The binder covered a surface of a Nocardia MaoC/PaaZ C-terminal domain-containing protein made up of helical faces, rich in small and hydrophobic side chains, and the exposed edge of a neighboring β-strand.

Target sequence: MTVRLGDLVNYAGVAGDPNPIHWSKAAAASVELESPVAQGMLMVGIGAGYVTSWTGDPGVVTGYAVRLTSPVSVPDSGATVEYTGKVKAVDPDRRTATIAITAQQDGKRIFGRAVAVIQCADR

Starting binder sequence: MRLIDLFPTKNRLKIRLLTKKEFEEKLKNPKYKPLVLMQDKDGEIHMSNGKYDKETSIITYTINGKEYQVIVNDDGTIISLDGFIVHVYLMQ

The predicted pose of the binder on its target:
């Protein structure tokens, strides 16, 4: 998944997040960031979209919890973030699966603990 | 805090603010589901399916067995009744 500065600017307007570290290089530099950084809620929302694309139905995601550990730096060339998921647990009595979500930029994890809970089909 | 149409495609993010009327119109299609993202006091971000009540303009959602509510304003802004940072994403 590639995120560009234009996406951060658009999201700032849509979400009502005026913090300039997401769109101003000067503001990012003033707090010792190398580039503007993506909004945490945006990156978690994209992760939710990844999980729903995996299931094909957003309604089956009954839980999703993410702790952010590192910001996503977004240079002019854009930032590529790789999302992956692994099944960590299955509860056959509840018909649920717990998925561990990993998101990385250039091999650096941006999520700490990140889990999704999926209600499996009753068949 | 906002109603957001977020549609990640293979190569592009579609990000658009929804008014209440637009949100209600899209919800007529049962494939659209409101997804509520809430940041708790420890900074952890949770997602849950929301249920919208058109008569009250309230979205109700549950995280870890506790029920929460947000009010939807006409312009697409939302107010958390529980005092958390919340966005509502509309996904298919």
């Amino acid at each position: 998944m590639t995120v560009r500065l234009g996406d951060l600017v658009n999201y700032a307007g849509v979400a009502g997040d005026p913090n300039p570290i997401h769109w101003s290089k000067a503001a990012a530099a003033s707090v010792e960031l190398e580039s503007p950084v993506a909004q945490g809620m945006l990156m978690v929302g994209i992760g939710a979209g990844y999980v729903t694309s995996w299931t094909g139905d957003p309604g089956v995601v009954t839980g999703y919890a993410v702790r952010l550990t590192s910001p996503v730096s977004v240079p002019d060339s854009g930032a590529t973030v790789e999302y992956t998921g692994k099944v960590k647990a299955v509860d056959p009595d509840r018909r649920t699966a717990t998925i561990a979500i990993t998101a990385q930029q250039d091999g650096k994890r941006i999520f700490g603990r990140a889990v999704a809970v999926i209600q499996c089909a009753d068949r | 805090m906002r109603l957001i149409d977020l549609f990640p495609t293979k190569n592009r993010l579609k990000i658009r603010l929804l008014t209440k009327k637009e949100f209600e119109e899209k919800l007529k299609n049962p494939k659209y589901k409101p997804l509520v993202l809430m940041q708790d006091k420890d900074g952890e971000i949770h997602m849950s399916n929301g249920k919208y009540d058109k008569e009250t303009s309230i979205i109700t959602y549950t995280i870890n067995g506790k029920e929460y509510q947000v009010i939807v304003n006409d312009d697409g802004t939302i107010i958390s009744l529980d005092g958390f940072i919340v966005h509502v994403y509309l996904m298919q």

All structures and outcomes here were computed predictions, not laboratory measurements. Each candidate was compared with the parent sequence, the best design up to that point. Residues belong to the binder unless marked as the target's.

## Candidate 1

R2D/H87G was predicted to diminish binding greatly. Loop residue R2 had rested on target A15, and H87, in strand 9, on target A15 and M41. The candidate could not be docked reliably, perhaps because shortening both side chains left that patch uncovered.

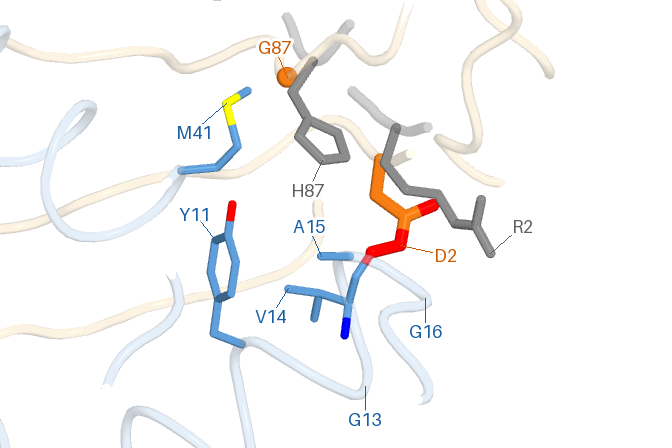
R2D/H87G near target A15 and M41, with old side chains gray, new ones orange and target residues blue. The close-ups each come from a single predicted structure, whose polar contacts are dashed; the text goes by what most predictions agree on, which may be fewer bonds.

## Candidate 2

I15L/Y89E gave a large predicted loss. I15, in strand 2, had packed against target Y11 and V14, while Y89, in strand 9, hydrogen-bonded to target Y11 and the target M41 backbone. No dependable pose emerged. Leucine's different branching or a charge in this largely nonpolar site could have been responsible.

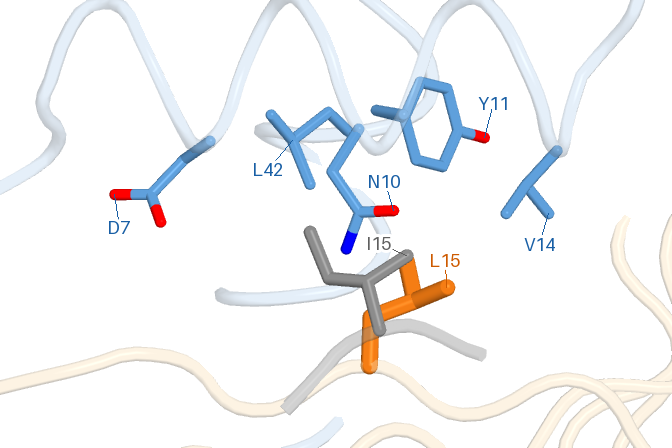
I15L near target N10, Y11 and V14.

## Candidate 3

D42W/H46M left predicted binding about level. Loop residue 42 lost its backbone hydrogen bond to target R67, and the tryptophan found no lasting partner. M46, in strand 4, settled on target A65, which histidine had only grazed, but E44 lost its contact there.

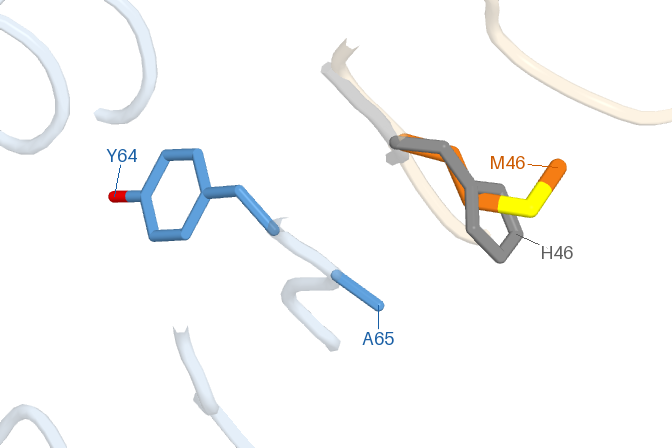
H46M beside target Y64 and A65.

## Candidate 4

K33R/Y89I was expected neither to help nor to hurt. Loop residue R33 kept lysine's contact with target G59, reached target P58 and formed a salt bridge with target D57. I89, lacking a hydroxyl, gave up tyrosine's hydrogen bonds. The effects may have cancelled.

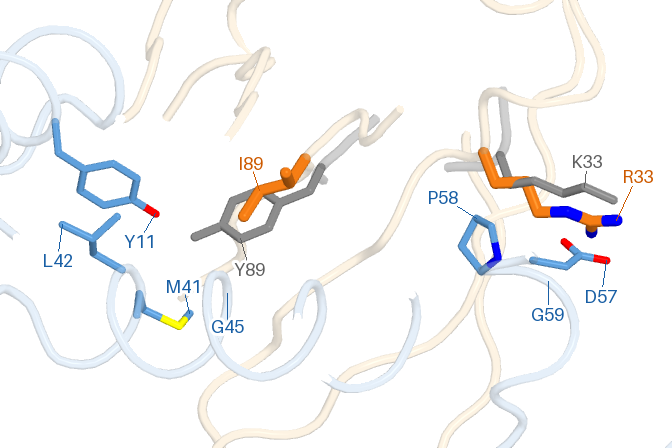
K33R/Y89I with target D57, P58, G59, Y11 and M41.

## Candidate 5

With R12K/E44R/H46D, predicted binding hardly moved. The charge reversal in strand 4 traded a salt bridge with target R113 for packing beside the like-charged target R67, while K12 and D46 only brushed the target. The contacts did not explain this tolerance.

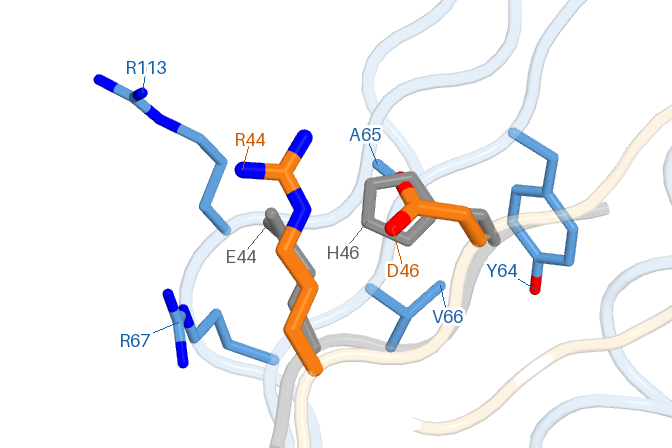
E44R/H46D near target A65, R67 and R113.

## Candidate 6

G43Q/N49D/H87N brought no clear predicted change. In strand 4, N49's hydrogen bonds to the backbone of target G59 and V61 gave way to backbone pairing between D49 and target T62, a possible even trade. Q43 remained peripheral, and N87 touched target A15 and M41 more lightly than histidine had.

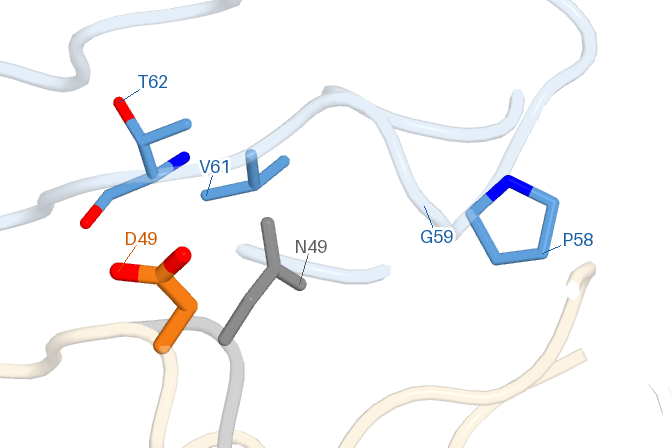
N49D near target G59, V61 and T62.

## Candidate 7

L13Q/L37F was expected to hurt binding, and its placement was uncertain. L13, in strand 2, had packed on target M1, D7 and I46, and L37, in strand 3, on target V44. Glutamine may have weakened a hydrophobic contact, or the rigid ring may have fitted poorly.

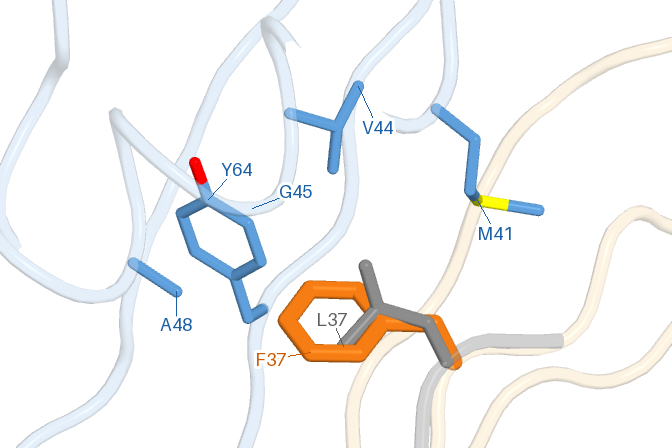
L37F near target M41, V44 and G45.

## Candidate 8

A predicted loss followed L13M/L17V/M47N, again without a trustworthy pose. Besides altering L13, the mutations shortened L17, which had touched target V14, and made position 47 polar. M47, in strand 4, had lain against target A48, V61 and Y64, a hydrophobic patch that asparagine would probably fill poorly.

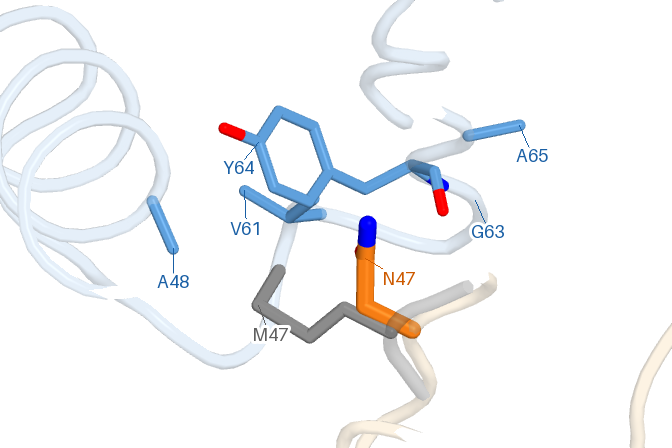
M47N, laid onto the parent's pose, near target A48, V61 and Y64.

## Candidate 9

L17Q/Q92N made little difference to predicted binding. Q17, in strand 2, only skimmed target V14, where leucine had packed, and the shorter terminal N92 lost a faint contact with target P58. Both positions appeared peripheral.

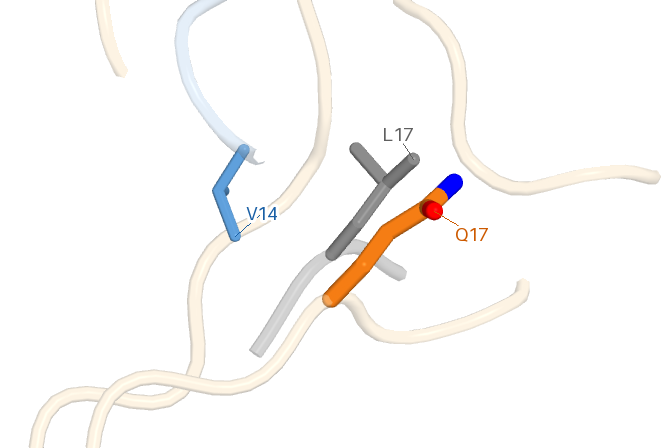
L17Q beside target V14.

## Candidate 10

L17Y/D42E was also neutral in the prediction. Tyrosine preserved the packing on target V14, while E42 lost the backbone hydrogen bond to target R67. Elsewhere, contacts shifted from target A15 toward target Y11, with no apparent net benefit.

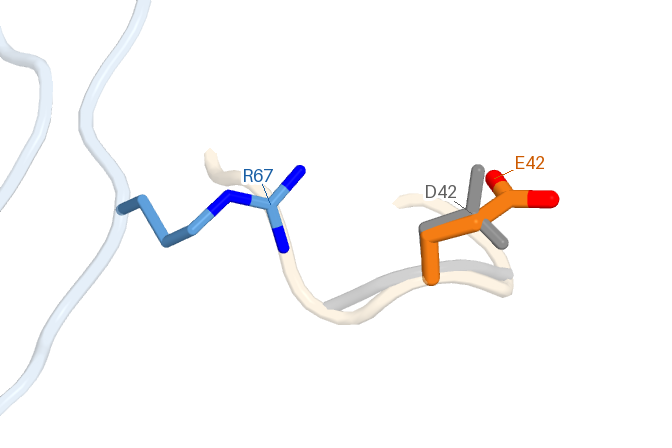
D42E beside target R67.

## Candidate 11

K33N/L37Y was predicted to diminish binding, and no reliable complex was obtained. The lysine on target G59 was shortened, and the leucine on target V44 again became aromatic. This second setback with a ring at 37 suggested a poor fit, though neither candidate tested it alone.

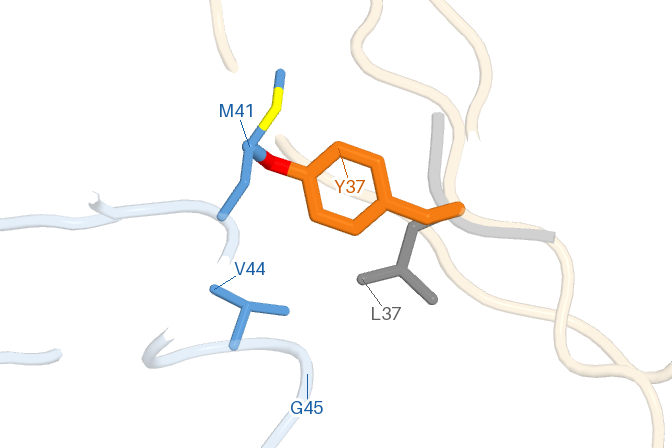
L37Y near target M41, V44 and G45.

## Candidate 12

L37W/E44L/M91R produced a large predicted loss, with no convincing pose. It put a still larger ring at 37, removed the acid paired with target R113, and charged loop position 91, where methionine had rested on target G49. Since E44R had been tolerated, the lost acid seemed the least likely cause.

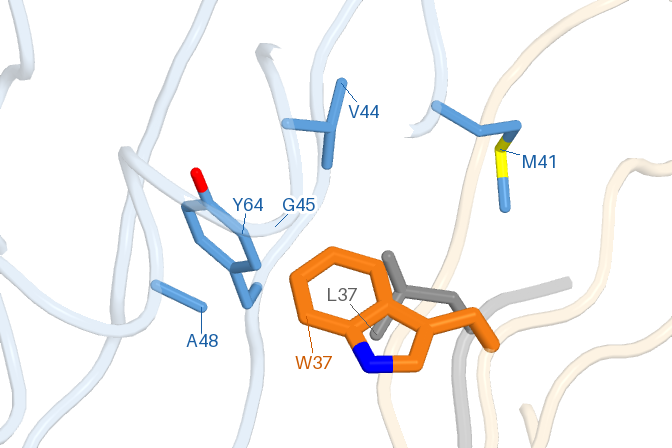
L37W near target M41, V44 and A48.

## Candidate 13

E44D/H87Q was predicted to boost binding and became the parent sequence. The shorter D44 left target A65 and formed a salt bridge with target R67 while keeping the one with target R113. Q87 touched target A15 and M41 only lightly, and Y89 gained packing on target Y11. Better charge pairing was a plausible explanation, although the mutations were not separated.

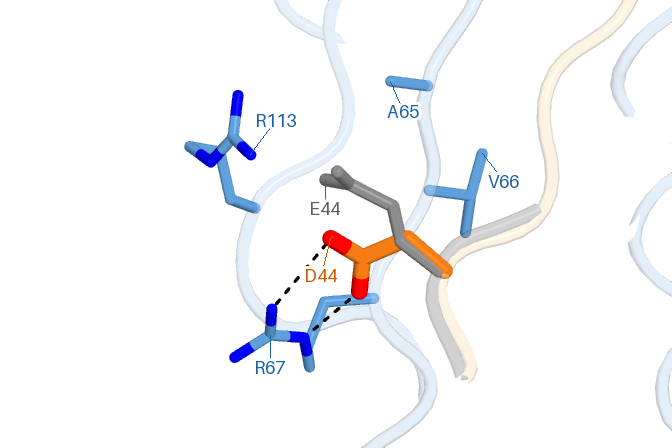
E44D with target A65, R67 and R113.

## Candidate 14

L37Q/H46T/M91Y brought a predicted gain and was carried forward as the new parent. Q37 gave up leucine's contact with target V44, but stayed on target M41 and hydrogen-bonded to its backbone. T46 remained marginal. Y91 extended methionine's contact with target G49 across target G45 and A48, and hydrogen-bonded to the target G45 backbone. Small residues leave a helix backbone accessible, which probably suited a flat ring with a hydroxyl.

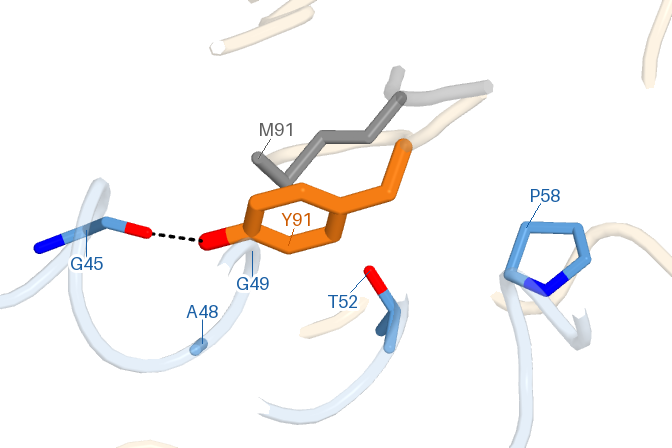
M91Y against target G45, A48 and G49.

## Candidate 15

L6N/Q37M was expected to hurt binding severely. L6, in strand 1, had packed on target G45, whereas asparagine made no stable contact. M37 regained packing on target V44 but could not make glutamine's hydrogen bond to the target M41 backbone. Either change may have mattered, and K31 and Y32 also lost contact with target P58.

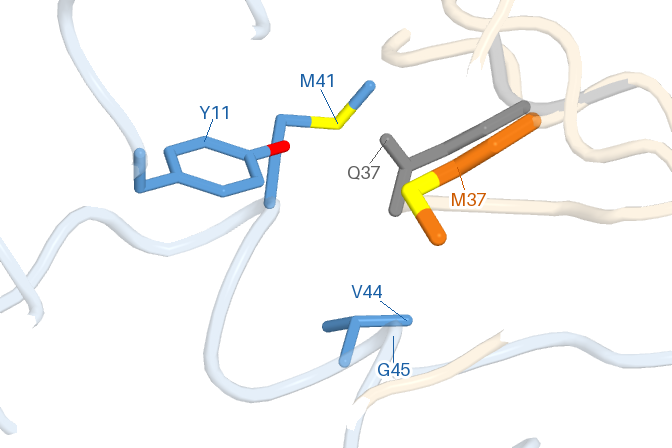
Q37M near target M41 and V44.

## Candidate 16

For I4M/L35V/Q92M, the prediction was a loss. M4, in strand 1, kept isoleucine's contacts with target Y11, V14 and A15, and position 92 stayed marginal. The shorter V35, in strand 3, no longer reached target V61. Nearby, K31 and Y32 left target P58 and N49 lost its backbone pairing with target T62, suggesting that this side had loosened.

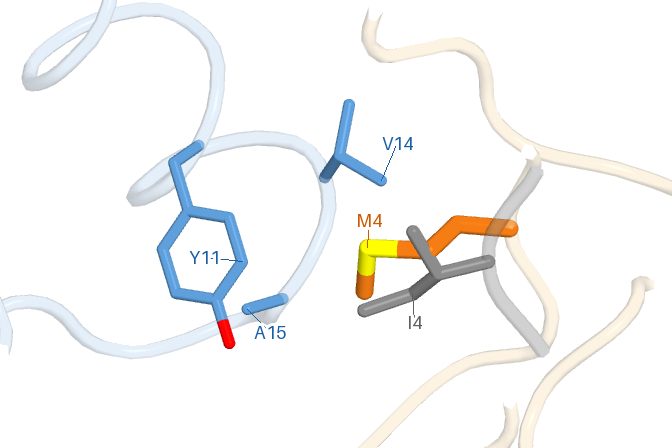
I4M against target Y11, V14 and A15.

## Candidate 17

L13W/I15A was predicted to boost binding greatly and replaced the parent. W13 kept leucine's contacts with target M1 and I46, left target D7 and L42, and reached target G49. A15 retained isoleucine's packing on target Y11 and V14 and its backbone hydrogen bond to target N10. L6 gained contact with target I46, and N11 hydrogen-bonded to target T2. Pairing a larger side chain with a smaller one may have seated strand 2 better.

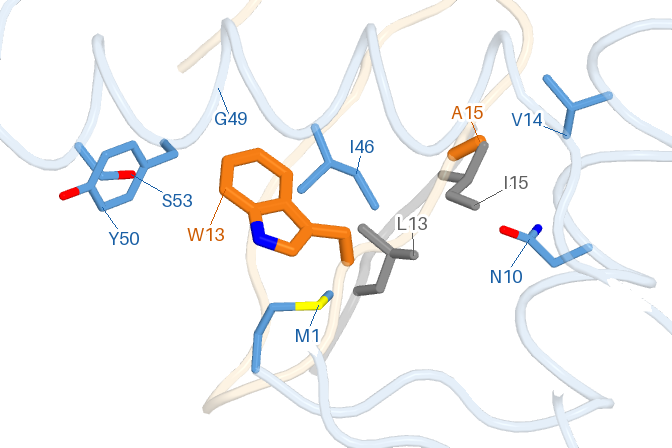
L13W/I15A near target M1, N10, V14, I46 and G49.

## What the predictions favored

Candidate 17 was the best design overall, with a confidently modelled interface and a large predicted gain over the start. It carried L13W/I15A/L37Q/E44D/H46T/H87Q/M91Y.

Final binder sequence: MRLIDLFPTKNRWKARLLTKKEFEEKLKNPKYKPLVQMQDKDGDITMSNGKYDKETSIITYTINGKEYQVIVNDDGTIISLDGFIVQVYLYQ

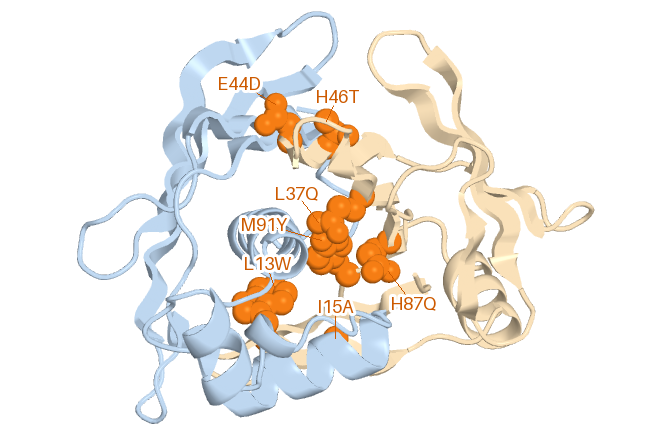
The final complex, with the target pale blue, the binder pale orange and side chains that differ from the start as orange spheres.

Because mutations always came in groups, preferences at single positions remained inferences. On the target's helices, the predictions favored hydrophobic cover from I4, L6 and a large W13, together with a small A15. They also favored side chains able to hydrogen-bond to exposed backbone: Q37 and Y89 at target M41, and Y91 at target G45.

Along the target's strand edge, the favored design kept hydrophobic I45 and M47, paired through their backbones with target V66 and Y64. It also had a short acid at 44 facing target R67, and a leucine at 35 long enough to reach target V61. Positions 17, 42 and 46 tolerated varied side chains.

The changes to avoid, judging from the predicted losses, were aromatic rings at 37, polar replacements at 6, 13 or 47, charges at 89 or 91, and shortening 2 and 87 together.